Client: The target is a bacterial DUF2190 family protein: MIDLKNQLDVVQSLAPAARNASANGTGVDTVNYNGVMAVAECGALTDGTHTPVLQESDDNSVFSPVAAGQLVGAFAPLATNTVQRVGYAGTKRYLRLALTVAGATTGAVTSGVIVGGALRKAP

The starting nanobody is: EVQLVESGGGLVQPGGSLTLSCAASGFNILFNIMAWYRQAPGKKRELVAFIVGDDDRDYMDSVKGRFTISRDNAKNSVYLQMNSLRAEDTAVYYCAAISLSTGAKSWGQGTLVTVSS

Co-folded model of the target and the binder:
Amino acid sequence: MIDLKNQLDVVQSLAPAARNASANGTGVDTVNYNGVMAVAECGALTDGTHTPVLQESDDNSVFSPVAAGQLVGAFAPLATNTVQRVGYAGTKRYLRLALTVAGATTGAVTSGVIVGGALRKAP
Amino acid sequence: EVQLVESGGGLVQPGGSLTLSCAASGFNILFNIMAWYRQAPGKKRELVAFIVGDDDRDYMDSVKGRFTISRDNAKNSVYLQMNSLRAEDTAVYYCAAISLSTGAKSWGQGTLVTVSS
Repeated sequence: MIDLKNQLDVVQSLAPAARNASANGTGVDTVNYNGVMAVAECGALTDGTHTPVLQESDDNSVFSPVAAGQLVGAFAPLATNTVQRVGYAGTKRYLRLALTVAGATTGAVTSGVIVGGALRKAP
Repeated sequence: EVQLVESGGGLVQPGGSLTLSCAASGFNILFNIMAWYRQAPGKKRELVAFIVGDDDRDYMDSVKGRFTISRDNAKNSVYLQMNSLRAEDTAVYYCAAISLSTGAKSWGQGTLVTVSS
């Protein structure tokens, strides 16, 4: 692999979609990154409360929410035309974005990505 | 279409300051990671700073405390304030946009910064 320390890689977790129910994004393998953040975006929001949750896993199968002490920042409910970011300070290999949705009939257009920094140069 | 146009480069003495500007058109900078990269002669292009969301910013270690990235969503523009410039900051500086939907990168043509006495 070419040295990526001066690159920002964007990997989809929650595909862009209109959502009126909770959803889990695709797990993203972060083994090759020296820093990771999660970014959620919302386009049009018609109704409901749409709150992103960063989840972590050792095996890409069983995911748990990242504890607040392992986040840099916090996700709040999304709003129309907003972008929110949290940094990840934990140690798990796999991350995904989940979306908790309450009170939606039409819902919102949302997406979420995991952003990785350059490869680690030393263990 | 998608365009990024950098300006503000030039010759400056060590310890001096410059402000680089990047005007974006054809897309909304809100839905992108906006970044400054630089490329010195004989070196690979390297990430200098990025901004995402309203105020989430980060910098490479060697410029931290000297450079500030900012954006103006109304003008669809991104800025790099460079203070306490050193000879090692001499490079072509590029504005970049990285789509939060696709991961695609778009690049400006670059603006030269020369720090020399």

Consultant: All structures and outcomes here are computed predictions, not measurements.

Client: Numbering each chain sequentially, does the binder mutation p.Ser99Met make the association less stable?

Consultant: Yes, predicted stability falls sharply. Ser99, in CDR3, only grazes target Val10, and methionine leaves no reliable binding pose. That faint contact doesn't explain the loss.

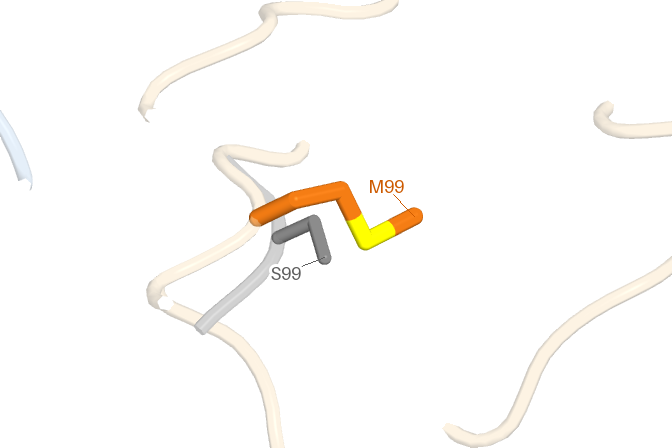
p.Ser99Met overlaid on the earlier pose, old side chain gray and new orange, with no target residue (otherwise blue) near enough to draw. Only one of the repeated predictions is pictured each time, with dashes for its possible hydrogen bonds; the text follows the consensus of the predictions, so the two can differ.

Client: Would p.Ile33Phe, p.Ser99Ile and p.Ser101Thr together make a stronger or weaker candidate?

Consultant: Much weaker, the prediction suggests. Ile33 originally rests against target Val115, while the serines skim the surface. The variant has no convincing placement, and no single mutation can be blamed.

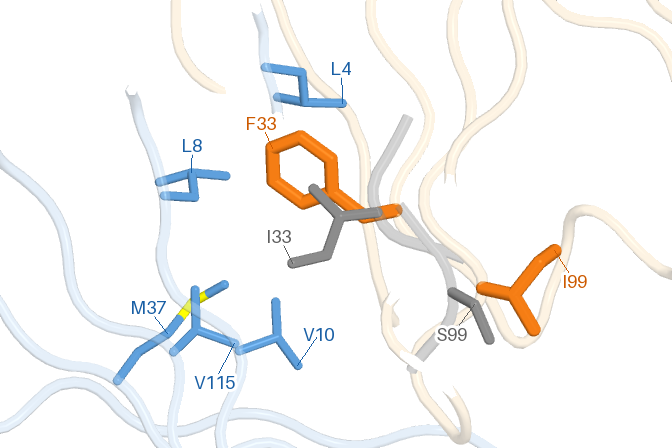
p.Ile33Phe and p.Ser99Ile with target Leu8, Val10, Met37 and Val115.

Client: Will the target be bound less tightly after p.Val52Trp, p.Gly53Trp and p.Lys105Tyr?

Consultant: Yes, far less tightly as modelled, with no dependable pose. The tryptophans may crowd the area around target Met37 and Val83, and replacing Lys105 risks its hydrogen bonds to target Gln7 and the Leu8 backbone.

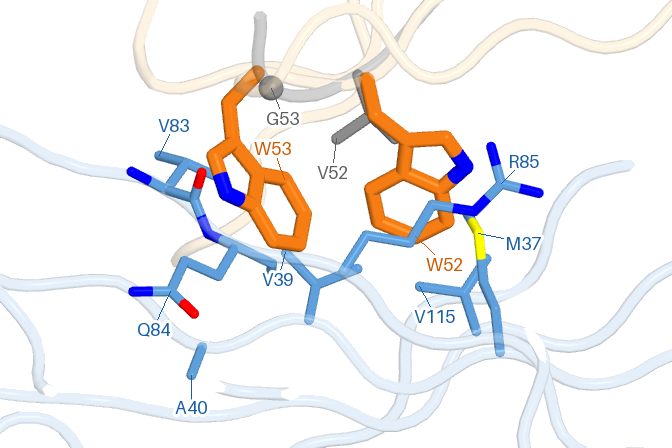
p.Val52Trp and p.Gly53Trp overlaid near target Met37, Val83 and Arg85.

Client: Does p.Ile98Glu destabilize the association?

Consultant: Yes, severely in the prediction. Ile98 lies against target Leu8 and Val10, whereas glutamate yields no credible complex. Burying a charge against those hydrophobic side chains is probably costly.

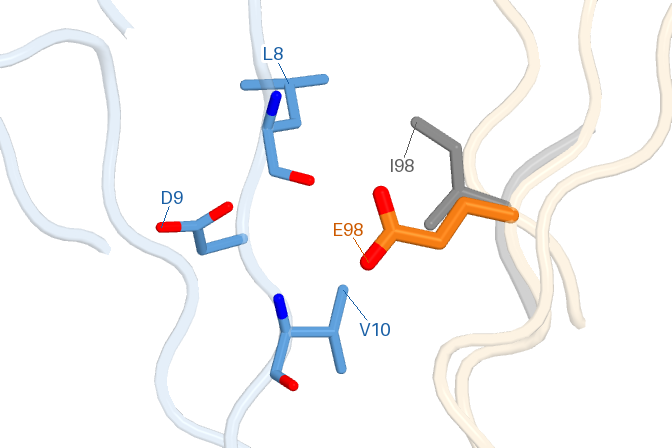
p.Ile98Glu overlaid near target Leu8, Asp9 and Val10.

Client: Would p.Gly103Tyr be a stronger or weaker candidate?

Consultant: Far weaker, by prediction. Gly103 just brushes target Val10, and tyrosine leaves the pose unresolved. The ring may not fit, or this CDR3 may rely on glycine's flexibility.

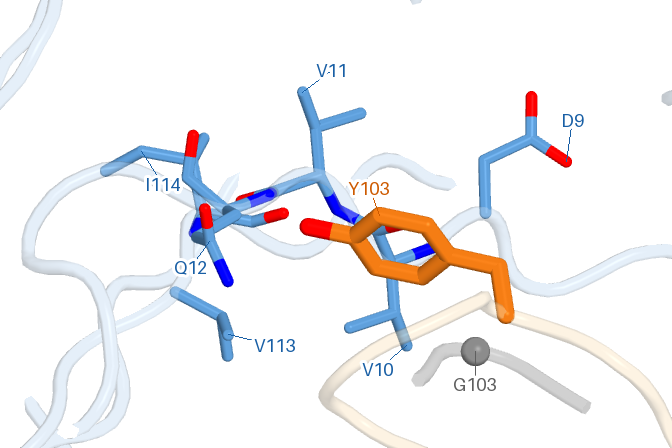
p.Gly103Tyr overlaid near target Val10, Val11 and Gln12.

Client: Will binding be looser after p.Arg57Gln, p.Ile98Ser and p.Gly103Met?

Consultant: Yes, it is expected to be much looser, without a clear pose. Arg57 and Gly103 hardly touch the target, so losing Ile98's packing on target Leu8 and Val10 is a plausible cause, though not an isolated one.

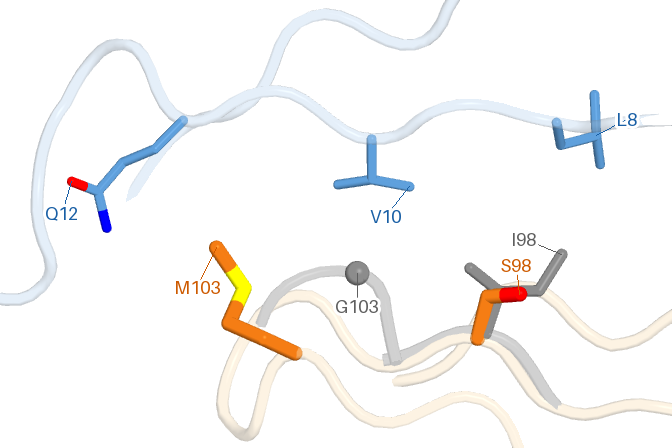
p.Gly103Met and p.Ile98Ser overlaid near target Leu8, Val10 and Gln12.

Client: Does p.Ser99Thr make the association less stable?

Consultant: No, computed stability is about the same. Threonine, also small and hydroxyl-bearing, grazes target Val10 as serine does. Binder Val52 picks up target Val39, but the starting sequence remains the best design so far.

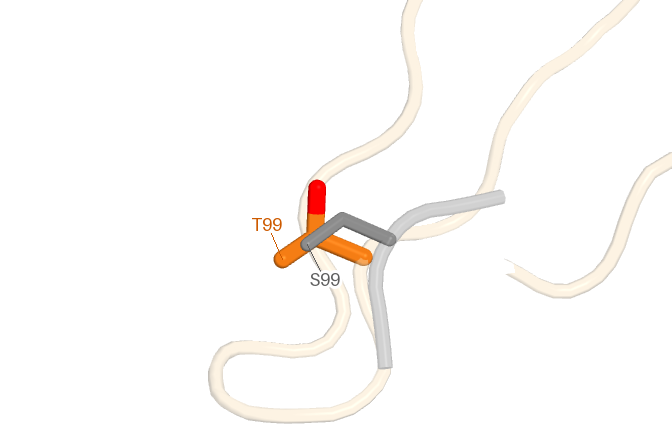
p.Ser99Thr, with no target residue near enough to draw.

Client: Would p.Asp56Tyr be a stronger or weaker candidate?

Consultant: Stronger, the prediction suggests. In CDR2, Asp56 meets target Arg85; tyrosine keeps that contact and also reaches target Met37. Its ring probably suits both methionine's nonpolar chain and arginine's flat end. This becomes the best design so far.

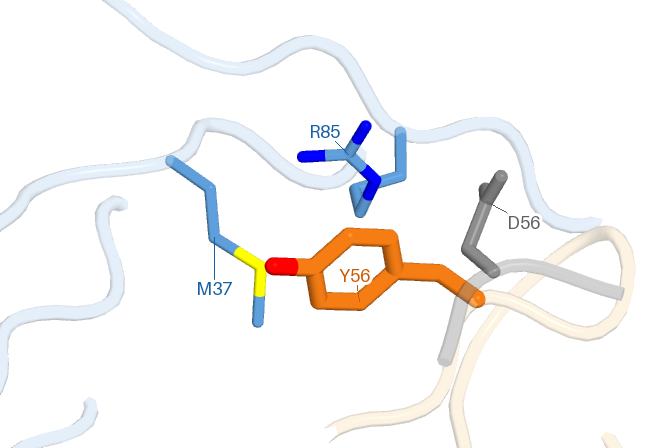
p.Asp56Tyr with target Met37 and Arg85.

Client: On that background, will p.Ile33Thr, p.Ser99Phe and p.Ser101Arg loosen binding?

Consultant: Yes, greatly as modelled, and no trustworthy pose emerges. In the Tyr56 design, Ser101 has a backbone hydrogen bond with target Gln12 and also hydrogen-bonds to target Glu41. Arginine may disrupt these, though a polar residue 33 or bulky residue 99 could also be responsible.

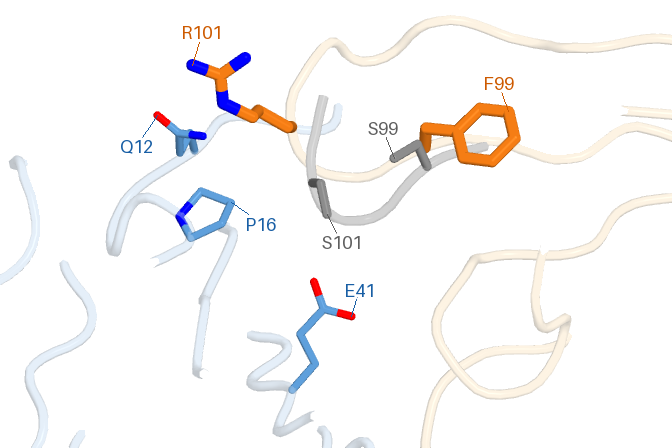
p.Ser101Arg and p.Ser99Phe overlaid near target Gln12, Pro16 and Glu41.

Client: Do p.Leu30Ile, p.Phe31Ile and p.Phe50Met make the association less stable?

Consultant: Yes, predicted stability drops steeply, leaving the placement uncertain. Leu30 and Phe31, in CDR1, cover target Asn81 and Val83, while Phe50 covers target Leu8 and Met37. All the replacements are hydrophobic, so shape or aromaticity probably matters somewhere among them.

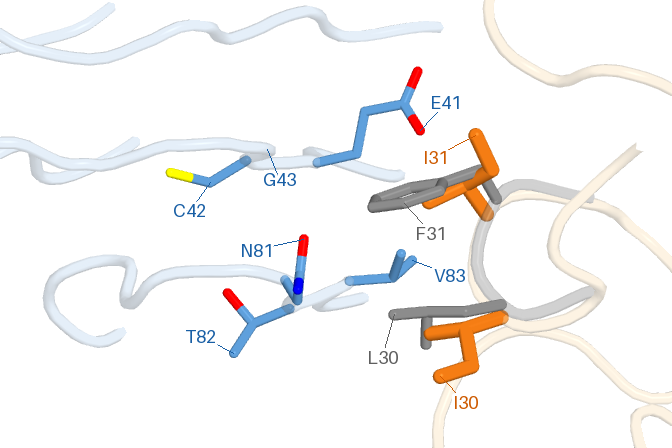
p.Phe31Ile and p.Leu30Ile overlaid near target Glu41, Asn81 and Val83.

Client: Would p.Gly53Phe make a stronger or weaker candidate?

Consultant: Stronger, by prediction. Glycine scarcely reaches target Val83, whereas phenylalanine spreads over target Val83, Gln84 and Arg85, presumably filling open space. Framework Arg45 and Glu46 gain hydrogen bonds to target Gln7 and Asn6, though some contacts go, including Ser101's bond to target Glu41. Phe53 joins Tyr56 in the best design so far.

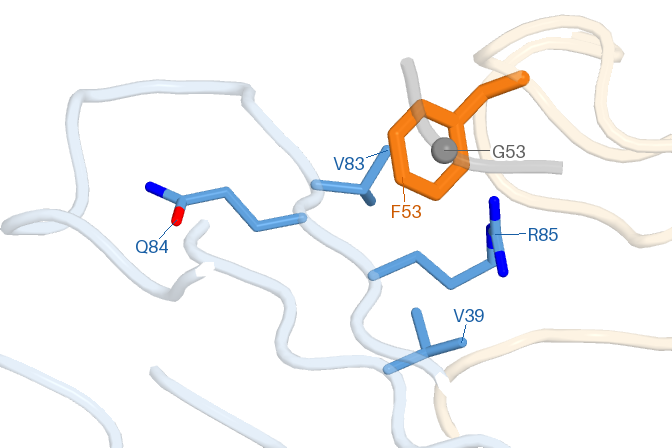
p.Gly53Phe with target Val83, Gln84 and Arg85.

Client: Will the target be held less tightly after p.Gly103Leu?

Consultant: Yes, far less tightly in the prediction. Glycine's light touch on target Val10 gives way to an undetermined pose, and the contacts don't reveal why.

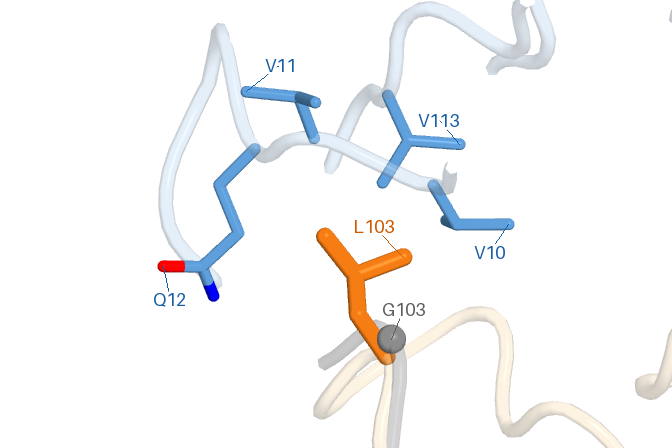
p.Gly103Leu overlaid near target Val10, Val11 and Gln12.

Client: Does the reversion p.Tyr56Asp destabilize the association?

Consultant: Yes, the computed loss is large. Aspartate forms a salt bridge with target Arg85 but gives up target Met37. The pose shifts, and framework hydrogen bonds to target Asn6 and Gln7 disappear. Charge pairing apparently cannot replace the ring's packing.

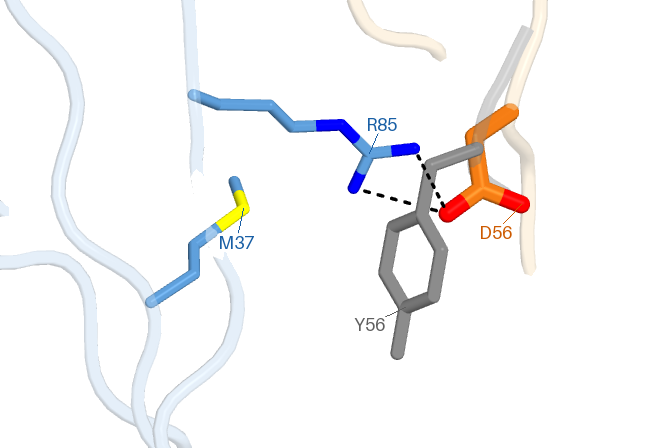
p.Tyr56Asp with target Met37 and Arg85.

Client: Would p.Leu30Arg be a stronger or weaker candidate?

Consultant: Much weaker as modelled, with no settled pose. Leu30 now only skims target Val83, so its contacts explain little; a long, charged side chain may be unwelcome there.

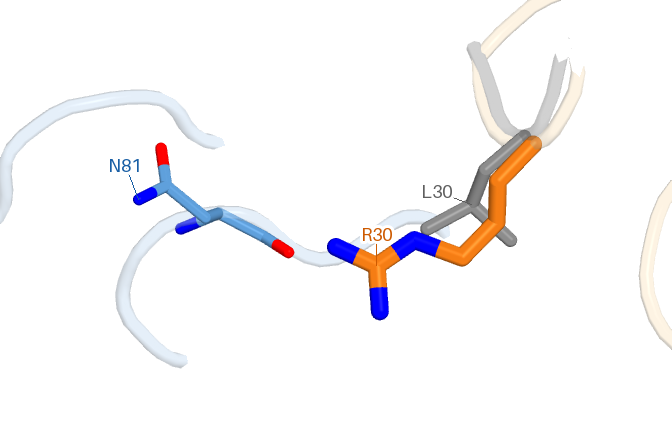
p.Leu30Arg overlaid near target Asn81.

Client: Will binding be less tight after p.Phe53Trp?

Consultant: Yes, predicted binding is far looser. Phenylalanine fits against target Val83, Gln84 and Arg85, but tryptophan gives no reliable arrangement, perhaps because its double ring is too large.

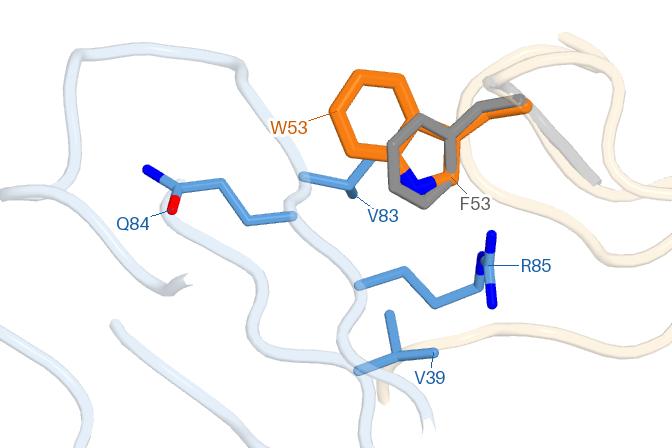
p.Phe53Trp overlaid near target Val83, Gln84 and Arg85.

Client: Do p.Phe53Gly, p.Asp58Tyr and p.Gly103Leu make the association less stable?

Consultant: No, it is predicted to become more stable. Leu103 lies along target Val10, Val11 and Gln12, where glycine only brushes Val10. Tyr58 grazes target Ala118, while Asp58 has no steady partner. Phe53's packing and binder Asp54's salt bridge to target Arg85 go, but Leu30 and Leu100 gain packing on target Val83, and Val52 on target Val39.

Since p.Gly103Leu alone fares badly, its effect seems to depend on position 53, 58 or both, and no mutation earns sole credit. The best design so far now carries Tyr56, Tyr58 and Leu103, with Gly53 restored.

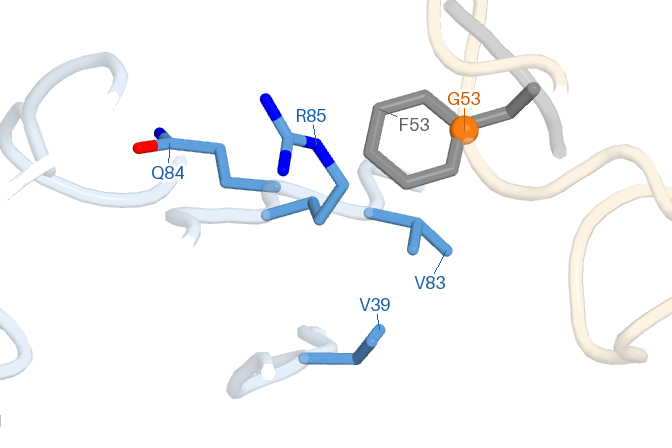
p.Phe53Gly with target Val83, Gln84 and Arg85.

Client: Would p.Val52Leu be a stronger or weaker candidate?

Consultant: Far weaker, the prediction suggests. Leucine keeps valine's contact with target Val39 and adds target Met37 and Arg85, and binder Asp55 gains a salt bridge to that arginine. However, framework Leu47 loses its backbone hydrogen bond with target Asn6. The extra bulk may disturb how the binder sits.

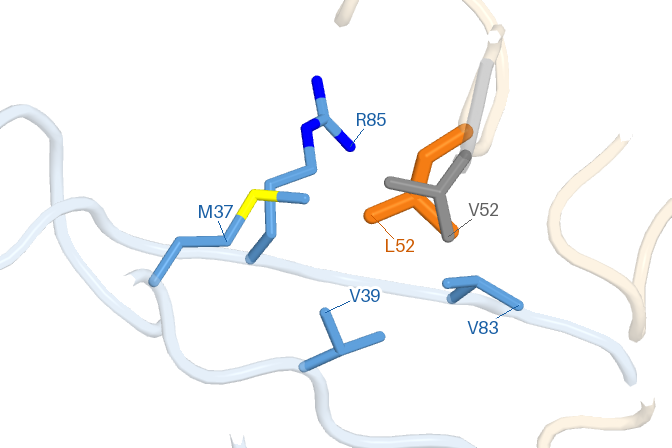
p.Val52Leu with target Met37, Val39 and Arg85.

Client: Will the target be bound less tightly after p.Leu100Val?

Consultant: Yes, much less tightly as computed. Leu100 nestles against target Val39 and Val83, while valine produces no convincing pose, possibly being too short to span them.

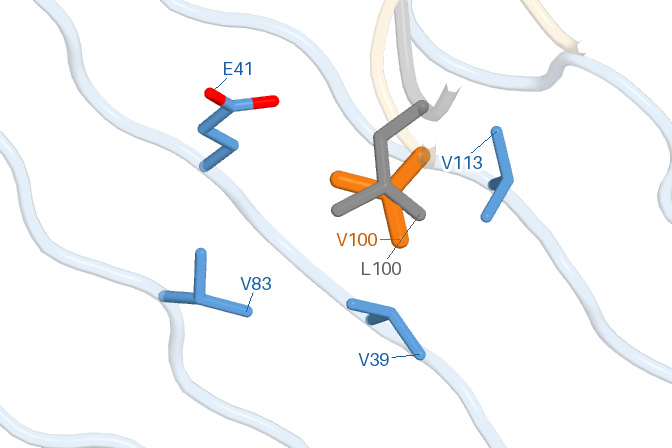
p.Leu100Val with target Val39, Glu41, Val83 and Val113.

Client: Does p.Tyr56Asp make the association less stable on this background?

Consultant: Yes, predicted stability falls. Aspartate forms salt bridges with target Arg85 and Lys121 but loses target Met37, again suggesting that nonpolar packing outweighs charge pairing here. Tyr56 stays.

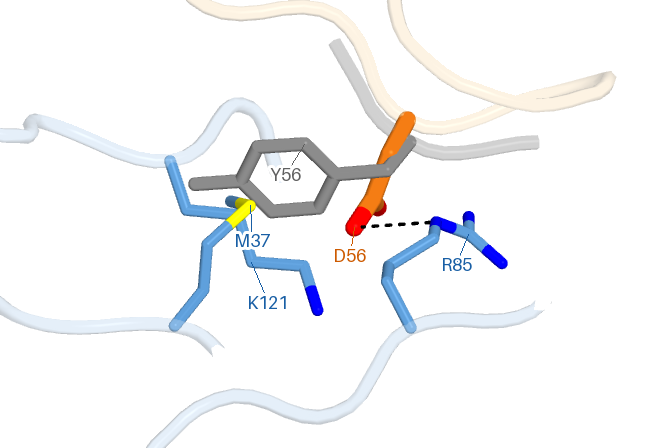
p.Tyr56Asp with target Met37, Arg85 and Lys121.

Client: Which design is best overall?

Consultant: The one carrying p.Asp56Tyr, p.Asp58Tyr and p.Gly103Leu, which has a confidently modelled interface and far better predicted binding than the start: EVQLVESGGGLVQPGGSLTLSCAASGFNILFNIMAWYRQAPGKKRELVAFIVGDDYRYYMDSVKGRFTISRDNAKNSVYLQMNSLRAEDTAVYYCAAISLSTLAKSWGQGTLVTVSS

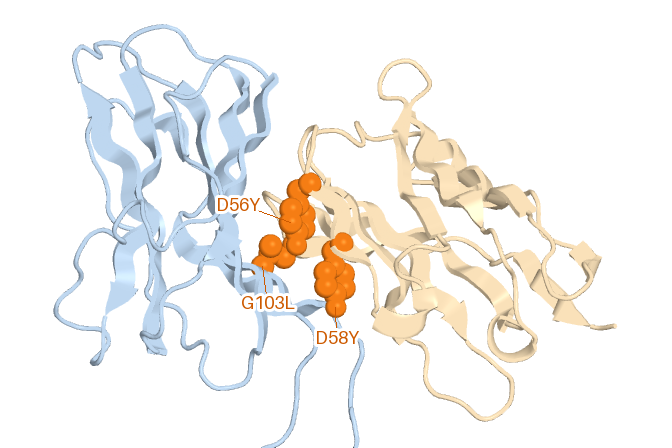
The whole final complex, target pale blue and binder pale orange, with side chains that differ from the start as orange spheres.

Client: What does this target want from a binder?

Consultant: The predictions favor closely fitted hydrophobic side chains across its strands. In CDR3, that means Ile98 on target Leu8 and Val10, and Leu100 on target Val39 and Val83. In CDR2, it means compact Val52 on target Val39 and, best supported, aromatic Tyr56 on target Met37 and Arg85. Binder Leu30, Phe31, Ile33 and Phe50 extend the packing, while Leu47 and Ser101 make backbone hydrogen bonds with target Asn6 and Gln12.

Added bulk depends on context: Phe53 is favored alongside Gly103, and Leu103 alongside Gly53 and Tyr58. The predictions also favor keeping position 99 small, and avoiding glutamate at 98, arginine at 30, aspartate at 56, tryptophan at 53, leucine at 52, valine at 100 and, on the starting background, tyrosine at 103.